# Antibody substitutions around a helical tyrosine of a PadR family regulator

A tyrosine on a target helix stood out in the modelled binding site, ringed by side chains from both chains of an antibody Fv. The target was a PadR family transcriptional regulator from Actinomycetota, possibly a single domain of it. All structures and changes in binding described here were computed, not measured.

Target sequence: MGDGQVWPVEWVRAVLPLAVLRAIETGATYGYAIAARLEQSGLGTVKGGTLYPLLGRLQDAELLEAEWRAGEGGPGRKHYELTAAGRRMLRDHSERWERFTSLMQSHLLNTTKERDD

Starting design: VH: EVQLQESGPSLVKPSQTLSLTCSVTGDSITSNFWSWIRKFPGNKLEYMGYIDSEEFTYYHPSLKSRISITRDTSKNQYYLQLNSVTTEDTATYYCASTFSSVWGAGTTVTVSS VL: DIVLTQSPATLSVTPGDSVSLSCRASQSVGSYLHWYQQKSHESPRLLIKYVSQSISGIPSRFSGSGSGTDFTLSINSVETEDFGMYFCQQLQQMPLTFGGGTKLEIK

Backbone model:
């Protein structure tokens, strides 16, 4: 609830690519907005020194596109959008993440009670 | 622990350029978004702009013809320059970290003829 | 620009009272709203981020709620060190804007 949660770095690092894709899909199209969306979601502070290299890698993998836009109320900045491949990966890997975490909850917390039948 | 400290003149004449420095300790200037915020007499706060880890800047539209935010990584500092000041620029100026979670002590600047 | 309207402008209370401070946005800011406290001669201090998320080192008597356009900062059992100014800030869109503040003062 209000525990000010700090997650292990390895956990955040593993989910961060998907979390970034989701942030962009929901409308956070530039670095500052993406970082705010990630912090709001509970991942903690994601610094620009981590975020921008990741955005570059996602763009190189053709999961994102970027374009320079003139800001209506401010200076221009690089804006990101998901590609069709990015949207597919986000959907597919989010569903797999759900299954993965369900299995791990069963294994880590109570292996005799998690039944699907 | 991140700490920020403003420095610069307390008095500037109209039409001159206001220049302030923010010194950052406890974090690298290249790893964060770094902001300038000012508080006018009467408790009105204005978000002036930021510089990010790639040196992209954002400026408040009312200021963008007069404002510049830059940084110096070797000194771990970032700077505010506000050109052509008037008495309406009299305020307390703060530097602040990402999402305004850590603020400097503030420096009061009076613009007076 | 998104205008944030805080009410009341001044709230006079006795230590021990519980109070609510209002922040209303001119358009939806989703959950992108922070609360700050500023005591006399001090810098603003972040109290609550993203409407209701706690900050380490901030007393649990501070809590936030709301969504969209209507937001509340609650202080359960005001203490003497709580008197000062309170500001909301929206982070939904540029330019980032602050409310005009609520002054919490001793009755």
């Amino acid at each position: 609830m209000g525990d000010g949660q700090v997650w292990p770095v390895e956990w955040v690092r593993a989910v961060l690519p998907l979390a970034v894709l989701r942030a962009i899909e929901t409308g956070a199209t530039y670095g500052y907005a993406i970082a705010a969306r990630l912090e709001q979601s509970g991942l903690g502070t994601v610094k620009g020194g981590t975020l921008y290299p990741l955005l570059g890698r996602l763009q190189d993998a053709e999961l994102l596109e970027a374009e320079w836009r003139a800001g209506e109320g401010g200076p221009g900045r690089k804006h990101y959008e998901l590609t069709a491949a990015g949207r597919r990966m986000l959907r597919d890997h989010s569903e797999r993440w759900e299954r993965f975490t369900s299995l791990m909850q069963s294994h880590l917390l109570n292996t005799t009670k998690e039944r699907d039948d | 622990e991140v700490q920020l400290q403003e420095s610069g003149p307390s008095l500037v004449k109209p039409s001159q350029t206001l220049s302030l420095t923010c010194s950052v300790t406890g974090d690298s200037i290249t790893s964060n978004f770094w902001s300038w915020i000012r508080k006018f007499p009467g408790n009105k706060l204005e978000y002036m702009g930021y510089i990010d880890s790639e040196e992209f800047t954002y400026y408040h539209p009312s200021l963008k013809s007069r404002i510049s935010i830059t940084r110096d990584t070797s000194k771990n500092q970032y700077y505010l320059q506000l050109n052509s000041v008037t008495t309406e620029d009299t305020a307390t100026y703060y530097c602040a970290s990402t999402f305004s979670s850590v603020w400097g002590a503030g420096t009061t600047v009076t613009v007076s003829s | 620009d998104i205008v944030l309207t805080q009410s009341p402008a001044t709230l006079s209370v006795t230590p021990g009272d519980s109070v609510s401070l209002s922040c209303r946005a001119s358009q939806s800011v989703g959950s992108y709203l922070h609360w700050y406290q500023q005591k006399s001669h001090e810098s603003p201090r972040l109290l609550i981020k993203y409407v209701s998320q706690s900050i380490s080192g901030i007393p649990s008597r501070f809590s936030g709620s709301g969504s969209g356009t209507d937001f509340t900062l609650s202080i359960n059992s005001v203490e003497t060190e709580d008197f000062g100014m309170y500001f909301c800030q929206q982070l939904q869109q540029m330019p980032l804007t602050f409310g005009g503040g609520t002054k919490l003062e001793i009755k």

Residues were numbered sequentially along each chain, without an antibody numbering scheme, making that tyrosine target Tyr32. Binder residues carry the label VH or VL. Each mutant was made from, and compared with, the running best, initially the starting design.

## 1. VL Tyr50Ser

VL Tyr50Ser ranked far worse than the starting design. This CDR-L2 tyrosine had rested against target Glu39 and Gln40, forming hydrogen bonds to Glu39 and the Ala36 backbone. The mutant could not be placed reliably, but serine was probably too small to cover the helix as the ring had.

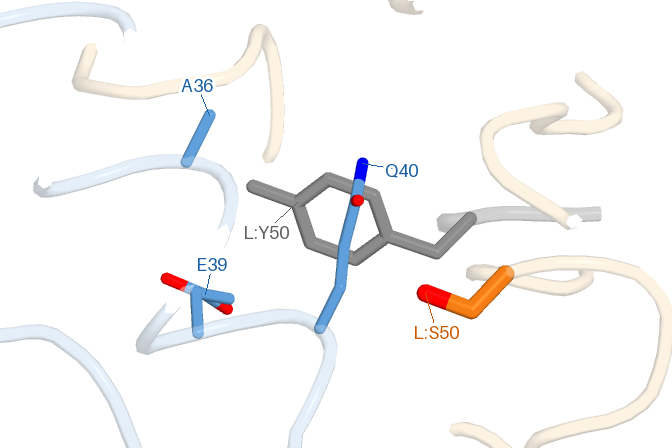
VL Tyr50Ser beside target Ala36, Glu39 and Gln40, with the old side chain in gray, the new one in orange and target residues in blue. Each close-up shows one of several predicted models, with close polar atoms joined by dashes; the description keeps to bonds found in a majority of the models.

## 2. VH Asp27Ser

VH Asp27Ser was predicted to be deleterious. The aspartate, in CDR-H1, had formed a salt bridge with target Lys47. Removing a negative charge near that lysine was a plausible cause, although the mutant's binding mode remained uncertain.

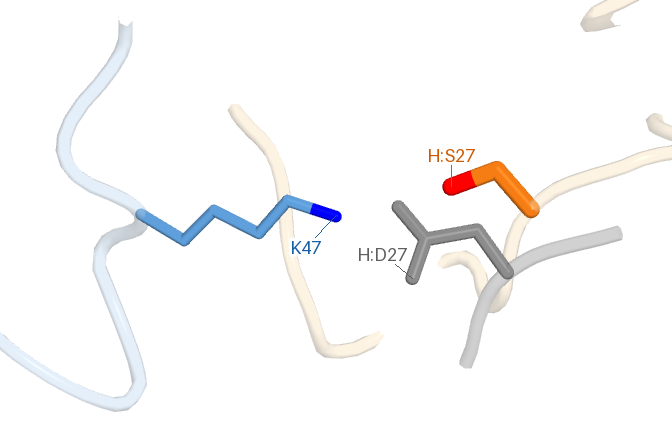
VH Asp27Ser beside target Lys47.

## 3. VH Asp27Ala + VH Phe33Gly + VL Leu91Gln

The predicted effect of VH Asp27Ala + VH Phe33Gly + VL Leu91Gln was strongly negative. The substitutions removed both the acidic partner of target Lys47 and a CDR-H1 ring that had lain against target Gly31 and Tyr32. VL Leu91, in CDR-L3, had only grazed that tyrosine. No dependable complex emerged, and the three contributions could not be separated.

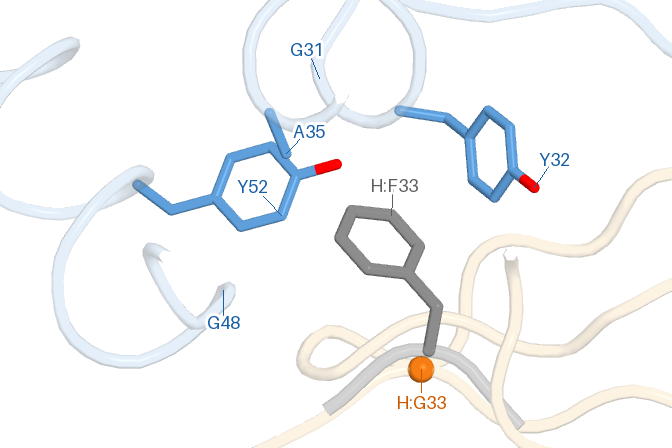
VH Phe33Gly, superimposed on the earlier design's pose, with target Gly31, Tyr32, Ala35, Gly48 and Tyr52.

## 4. VH Ser53His

VH Ser53His was predicted to be neutral and was not kept. In CDR-H2, serine had contacted only target Gly48, whereas histidine also reached Gly49 and Tyr52. There appeared to be room for a larger side chain, but the added contacts brought no evident advantage.

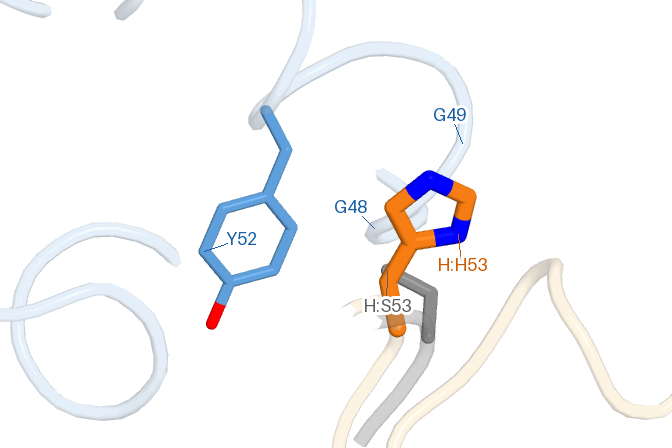
VH Ser53His with target Gly48, Gly49 and Tyr52.

## 5. VL Tyr32Glu

The VL Tyr32Glu mutant ranked much worse. The CDR-L1 tyrosine had hydrogen-bonded to target Arg37 and lain against both Arg37 and Gln40. Glutamate can pair with arginine, but no trustworthy pose was obtained, suggesting that charge could not replace the ring's broad surface.

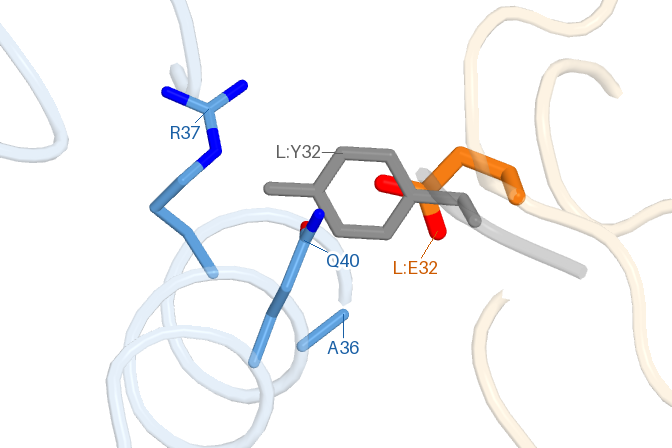
VL Tyr32Glu near target Ala36, Arg37 and Gln40.

## 6. VH Phe56Trp + VL Tyr32Gly + VL Tyr50Leu

VH Phe56Trp + VL Tyr32Gly + VL Tyr50Leu was predicted to be strongly deleterious. It enlarged the CDR-H2 ring beside target Trp68 and removed both VL tyrosines that had gripped the target from Ala36 to Gln40. The resulting pose was uncertain. Losing those tyrosines could have sufficed, given mutants 1 and 5, so the effect of the new tryptophan remained unknown.

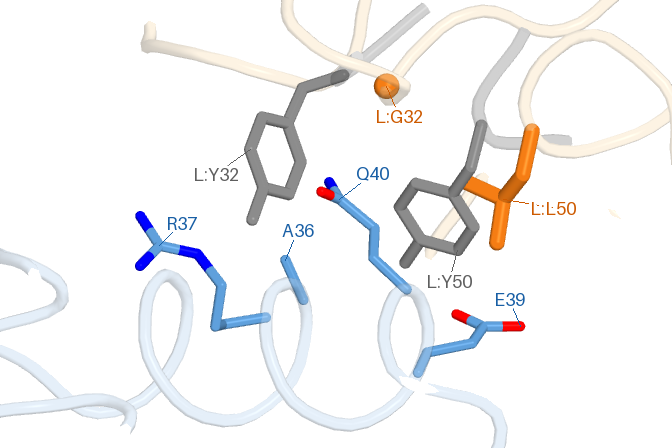
VL Tyr32Gly and VL Tyr50Leu with target Ala36, Arg37, Glu39 and Gln40.

## 7. VH Asn32Asp + VH Phe56Gln

VH Asn32Asp + VH Phe56Gln ranked better and became the running best. In CDR-H1, aspartate packed against target Lys47, which asparagine had scarcely reached, perhaps reflecting charge attraction. In CDR-H2, glutamine retained the contact with target Trp68, added one with Arg77 and hydrogen-bonded to the Lys78 backbone. An amide can engage a strand's polar backbone in a way that a phenyl ring cannot, but either substitution might have produced the gain.

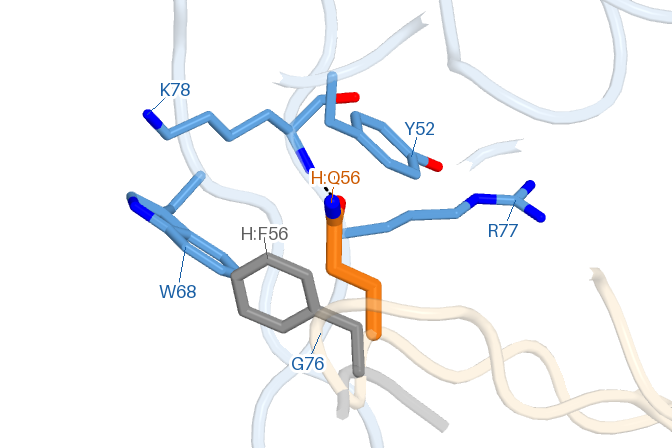
VH Phe56Gln among target Tyr52, Trp68, Gly76, Arg77 and Lys78.

## 8. VH Phe33Ser + VH Phe99Tyr

For VH Phe33Ser + VH Phe99Tyr, the predicted effect was large and negative. VH Phe33 had nestled among target Gly31, Tyr32, Ala35, Gly48 and Tyr52, while VH Phe99, in CDR-H3, had covered target Tyr32, Ala35, Ala36 and Glu39. Serine may have left a cavity, and the added tyrosine hydroxyl may have fitted poorly. The modelled complex was too uncertain to support either explanation over the other.

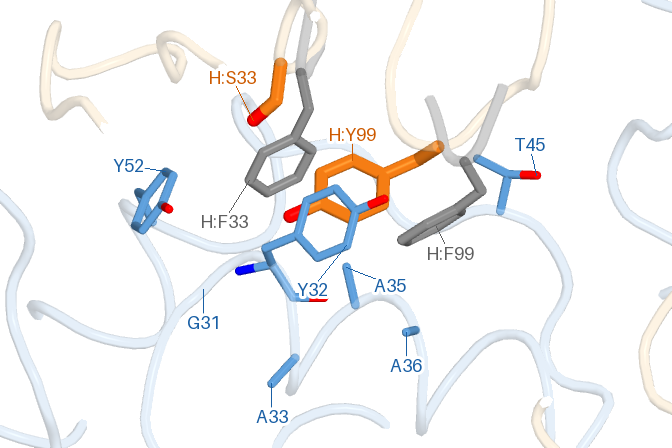
VH Phe33Ser and VH Phe99Tyr, overlaid on the earlier design's pose, near target Gly31, Tyr32, Ala35, Ala36 and Tyr52.

## 9. VH Thr57Asp + VL Tyr32Glu + VL Tyr50Val

VH Thr57Asp + VL Tyr32Glu + VL Tyr50Val ranked far below the running best and yielded no reliable pose. VH Thr57, in CDR-H2, had only brushed target Pro75, Gly76 and Arg77. The VL tyrosines had supplied packing and hydrogen bonds along the target helix, making their loss the likelier cause, especially as VL Tyr32Glu had already fared badly alone.

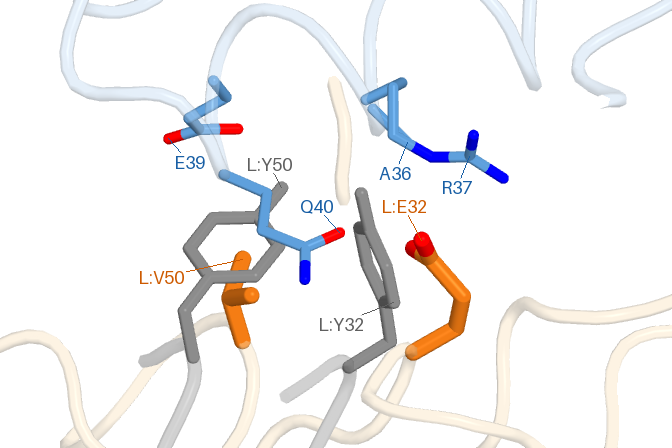
VL Tyr32Glu and VL Tyr50Val beside target Ala36, Arg37, Glu39 and Gln40.

## 10. VL Tyr50Arg

VL Tyr50Arg was predicted to be highly deleterious. The tyrosine had contacted target Ala36, Glu39 and Gln40, and the arginine's contacts could not be established. Although arginine complemented the charge of target Glu39, this position apparently needed a flat aromatic ring more than a flexible cation.

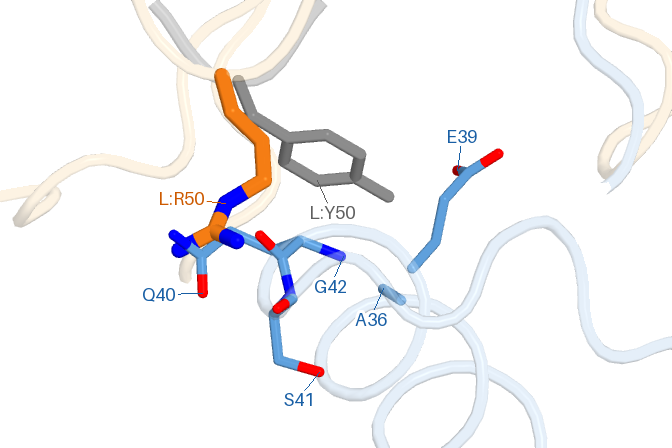
VL Tyr50Arg, superimposed on the earlier design's pose, with target Ala36 and Glu39 through Gly42.

## 11. VH Tyr58Arg + VL Tyr50Phe

VH Tyr58Arg + VL Tyr50Phe had a strongly negative predicted effect. VH Tyr58, in CDR-H2, had leaned on target Arg77, so arginine there may have introduced charge repulsion. Phenylalanine at VL 50 preserved the ring but lacked the hydroxyl for bonding to target Ala36 and Glu39. The pose was unresolved, and this pair alone could not show which substitution mattered.

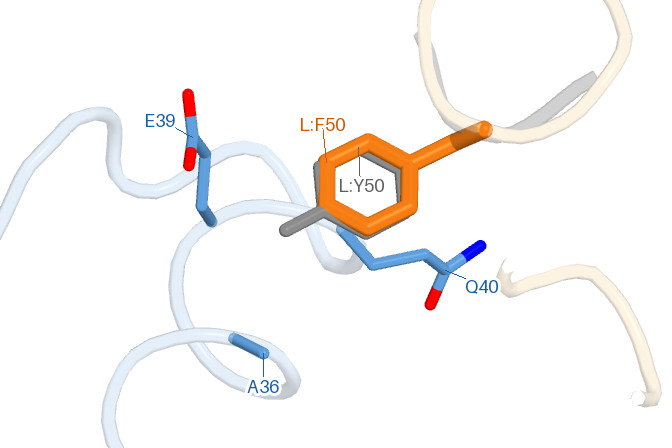
VL Tyr50Phe with target Ala36, Glu39 and Gln40.

## 12. VH Phe33Trp + VL Ile55Val

VH Phe33Trp + VL Ile55Val was predicted to be beneficial, and both substitutions were carried forward. Tryptophan kept the contacts with target Gly31, Tyr32, Ala35, Gly48 and Tyr52 and extended to Leu51. Elsewhere, VH Ser31 met target Lys47 and VH Phe99 met target Thr45, while VL Leu96 lost its packing against target Tyr32.

Neither residue at VL 55, in CDR-L2, touched the target consistently. Better filling of the site by the larger indole was therefore the likelier explanation, although it was not tested alone.

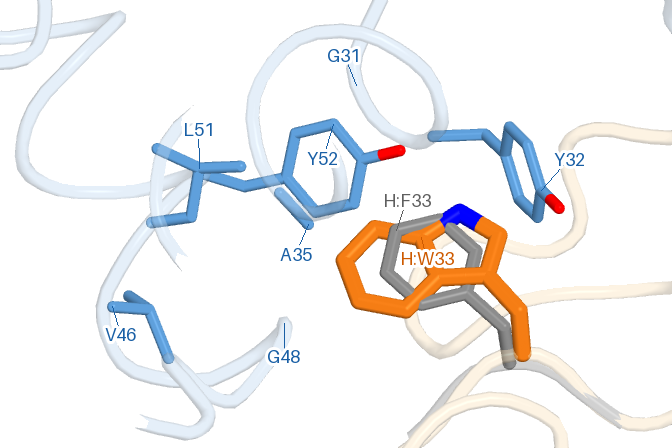
VH Phe33Trp among target Gly31, Tyr32, Ala35, Gly48, Leu51 and Tyr52.

## 13. VH Ser31Glu + VH Tyr58Phe + VL Leu91Ile

The VH Ser31Glu + VH Tyr58Phe + VL Leu91Ile mutant ranked better and replaced the running best. The CDR-H1 glutamate stayed against target Lys47, where its charge may have helped, and made a main-chain hydrogen bond with the Gly48 backbone. VH Phe58 kept the contact with target Arg77 and added Glu72, suggesting that the hydroxyl was dispensable. VL Ile91, like leucine, only skimmed target Tyr32 and Ala36. No single substitution could be credited.

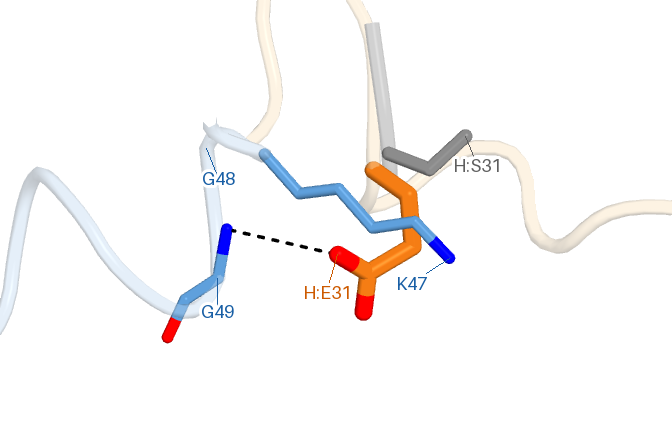
VH Ser31Glu beside target Lys47, Gly48 and Gly49.

## 14. VL Met94Leu

The predicted effect of VL Met94Leu was positive, and it was retained. In CDR-L3, methionine had contacted target Tyr30 and Tyr32, whereas leucine contacted only Tyr30, so local packing did not explain the gain. The branched side chain may have let the wider interface settle differently: the VH Thr57 backbone gained a hydrogen bond to target Arg77, VH Phe99 packed against target Glu39, and VL Lys49 against target Asp3.

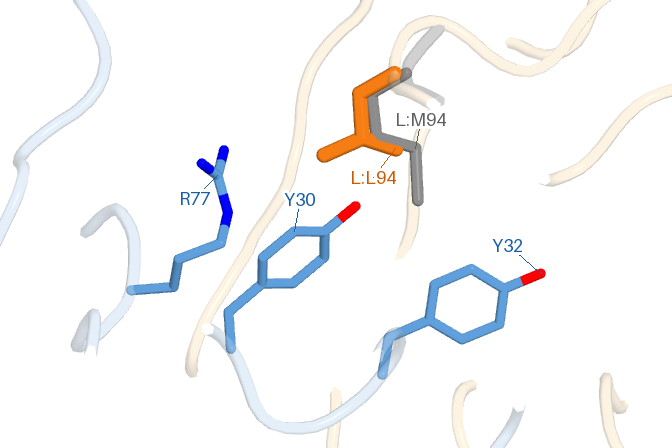
VL Met94Leu with target Tyr30, Tyr32 and Arg77.

## 15. VH Tyr50Thr + VH Thr98Arg

VH Tyr50Thr + VH Thr98Arg ranked far worse. Both original residues, in CDR-H2 and CDR-H3 respectively, had bordered target Tyr32. Arginine kept that contact, reached target Ala35 and Ala36, and formed a salt bridge with Glu39. Gains elsewhere included a renewed salt bridge between VH Asp27 and target Lys47.

However, threonine at VH 50 made no persistent contact, VH Gln56 parted from target Tyr52, and VH Thr57 lost hydrogen bonds to target Gly76 and Arg77. These losses, or the cost of accommodating arginine, seemed to outweigh the new ion pairs.

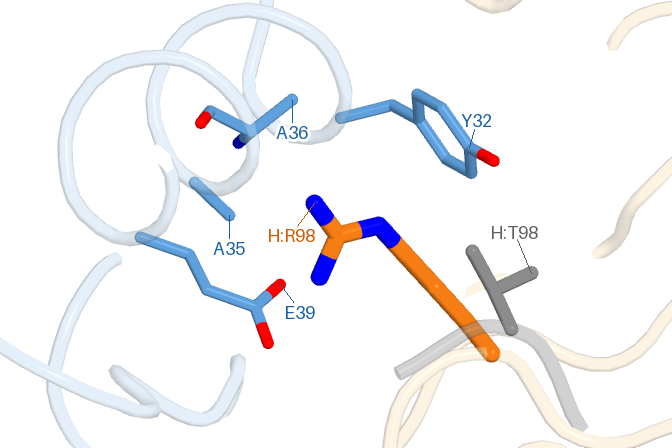
VH Thr98Arg near target Tyr32, Ala35, Ala36 and Glu39.

## 16. VH Trp33Phe + VH Gln56Glu + VL Ser31Gln

VH Trp33Phe + VH Gln56Glu + VL Ser31Gln was predicted to be deleterious. Phenylalanine reached only target Gly31 and Tyr32. Glutamate still touched target Arg77 but gave up Tyr52, Trp68 and the hydrogen bond to the Lys78 backbone, possibly because it lacked the amide's donor group. Neighboring VH Thr57 lost its hold on target Pro75 and Gly76. In CDR-L1, glutamine exchanged a hydrogen bond to target Gln40 for simple packing. Any of these losses could have contributed.

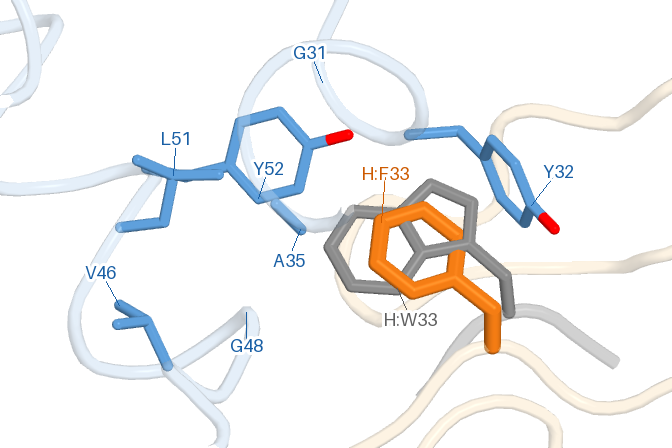
VH Trp33Phe among target Gly31, Tyr32, Ala35, Gly48, Leu51 and Tyr52.

## 17. VH Phe99Leu + VL Tyr50Phe

VH Phe99Leu + VL Tyr50Phe ranked about level with the running best and was not adopted. Leucine left target Tyr32, Ala35, Ala36 and Glu39, kept Thr45 and picked up Lys47. VL Phe50 lost the tyrosine's hydrogen bonds but remained against target Glu39 and Gln40. Meanwhile, VH Trp33 gained a hydrogen bond to target Tyr52, and VH Phe58 contacted target Glu72.

Unless these gains masked a cost, the ring at VL 50 mattered more than its hydroxyl. That reading also pointed to VH Tyr58Arg as the main liability in mutant 11, although the backgrounds differed.

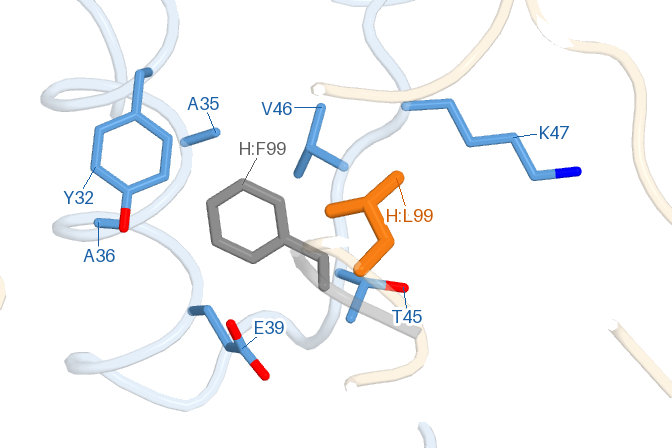
VH Phe99Leu with target Tyr32, Ala35, Ala36, Glu39, Thr45 and Lys47.

## 18. VH Thr57Arg + VL Tyr50Val

For VH Thr57Arg + VL Tyr50Val, the predicted effect was strongly negative. By this stage, VH Thr57 lay against target Pro75 and hydrogen-bonded with Gly76 and Arg77. A long cation may have disrupted that close fit, while valine removed the ring facing target Glu39 and Gln40. Both explanations remained tentative without a dependable pose.

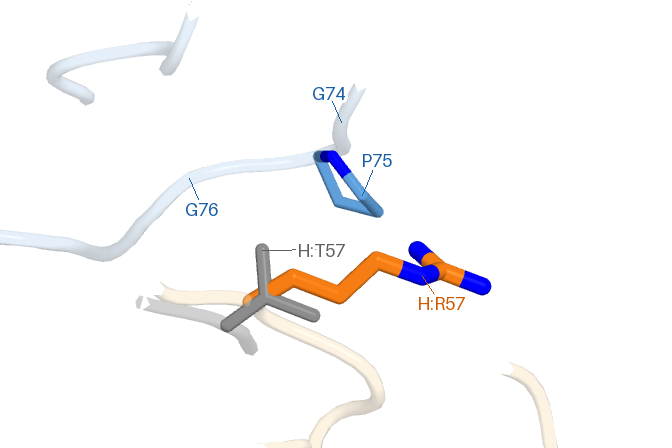
VH Thr57Arg, overlaid on the earlier design's pose, beside target Gly74, Pro75 and Gly76.

## Final design

Mutant 14 was the overall best and ranked far better than the start, with a confidently predicted interface. It carried VH Ser31Glu + Asn32Asp + Phe33Trp + Phe56Gln + Tyr58Phe and VL Ile55Val + Leu91Ile + Met94Leu.

Final sequence: VH: EVQLQESGPSLVKPSQTLSLTCSVTGDSITEDWWSWIRKFPGNKLEYMGYIDSEEQTFYHPSLKSRISITRDTSKNQYYLQLNSVTTEDTATYYCASTFSSVWGAGTTVTVSS VL: DIVLTQSPATLSVTPGDSVSLSCRASQSVGSYLHWYQQKSHESPRLLIKYVSQSVSGIPSRFSGSGSGTDFTLSINSVETEDFGMYFCQQIQQLPLTFGGGTKLEIK

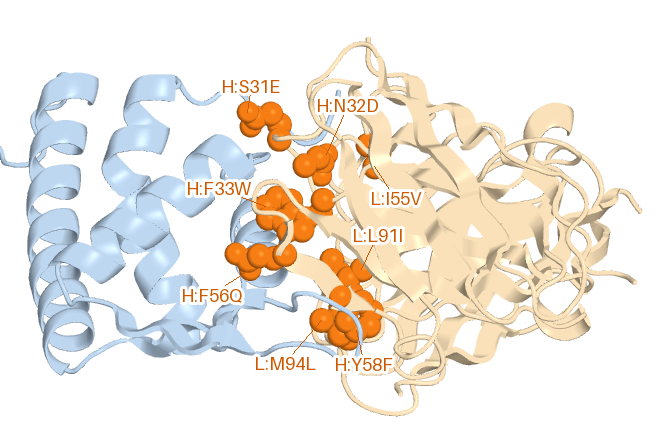
The whole final complex, with the target in pale blue, the binder in pale orange and side chains that differ from the start as orange spheres.

## What the predictions favored

The predictions favored aromatic side chains against the target helices. Tryptophan at VH 33 spanned target Tyr32, Leu51 and Tyr52, while VH Tyr50 and VH Phe99 helped enclose target Tyr32. VL Tyr32 and VL Tyr50 covered the target from Ala36 to Gln40. Leucine at VH 99 and phenylalanine at VL 50 were tolerated together, and leucine was preferred to methionine at VL 94, beside target Tyr30.

Around this core, the better-ranked designs placed acidic CDR-H1 residues near target Lys47. Along target Pro75 to Lys78, they used glutamine at VH 56 and threonine at VH 57 for hydrogen bonds to the backbone, with a ring at VH 58 against target Arg77. Most of these preferences were inferred from combined substitutions.

The predictions argued against non-aromatic residues at VL 32 and VL 50, even those offering a complementary charge. Less directly, they disfavored small residues at VH 33 or VH 50 and arginine at VH 57 or VH 58, close to target Arg77.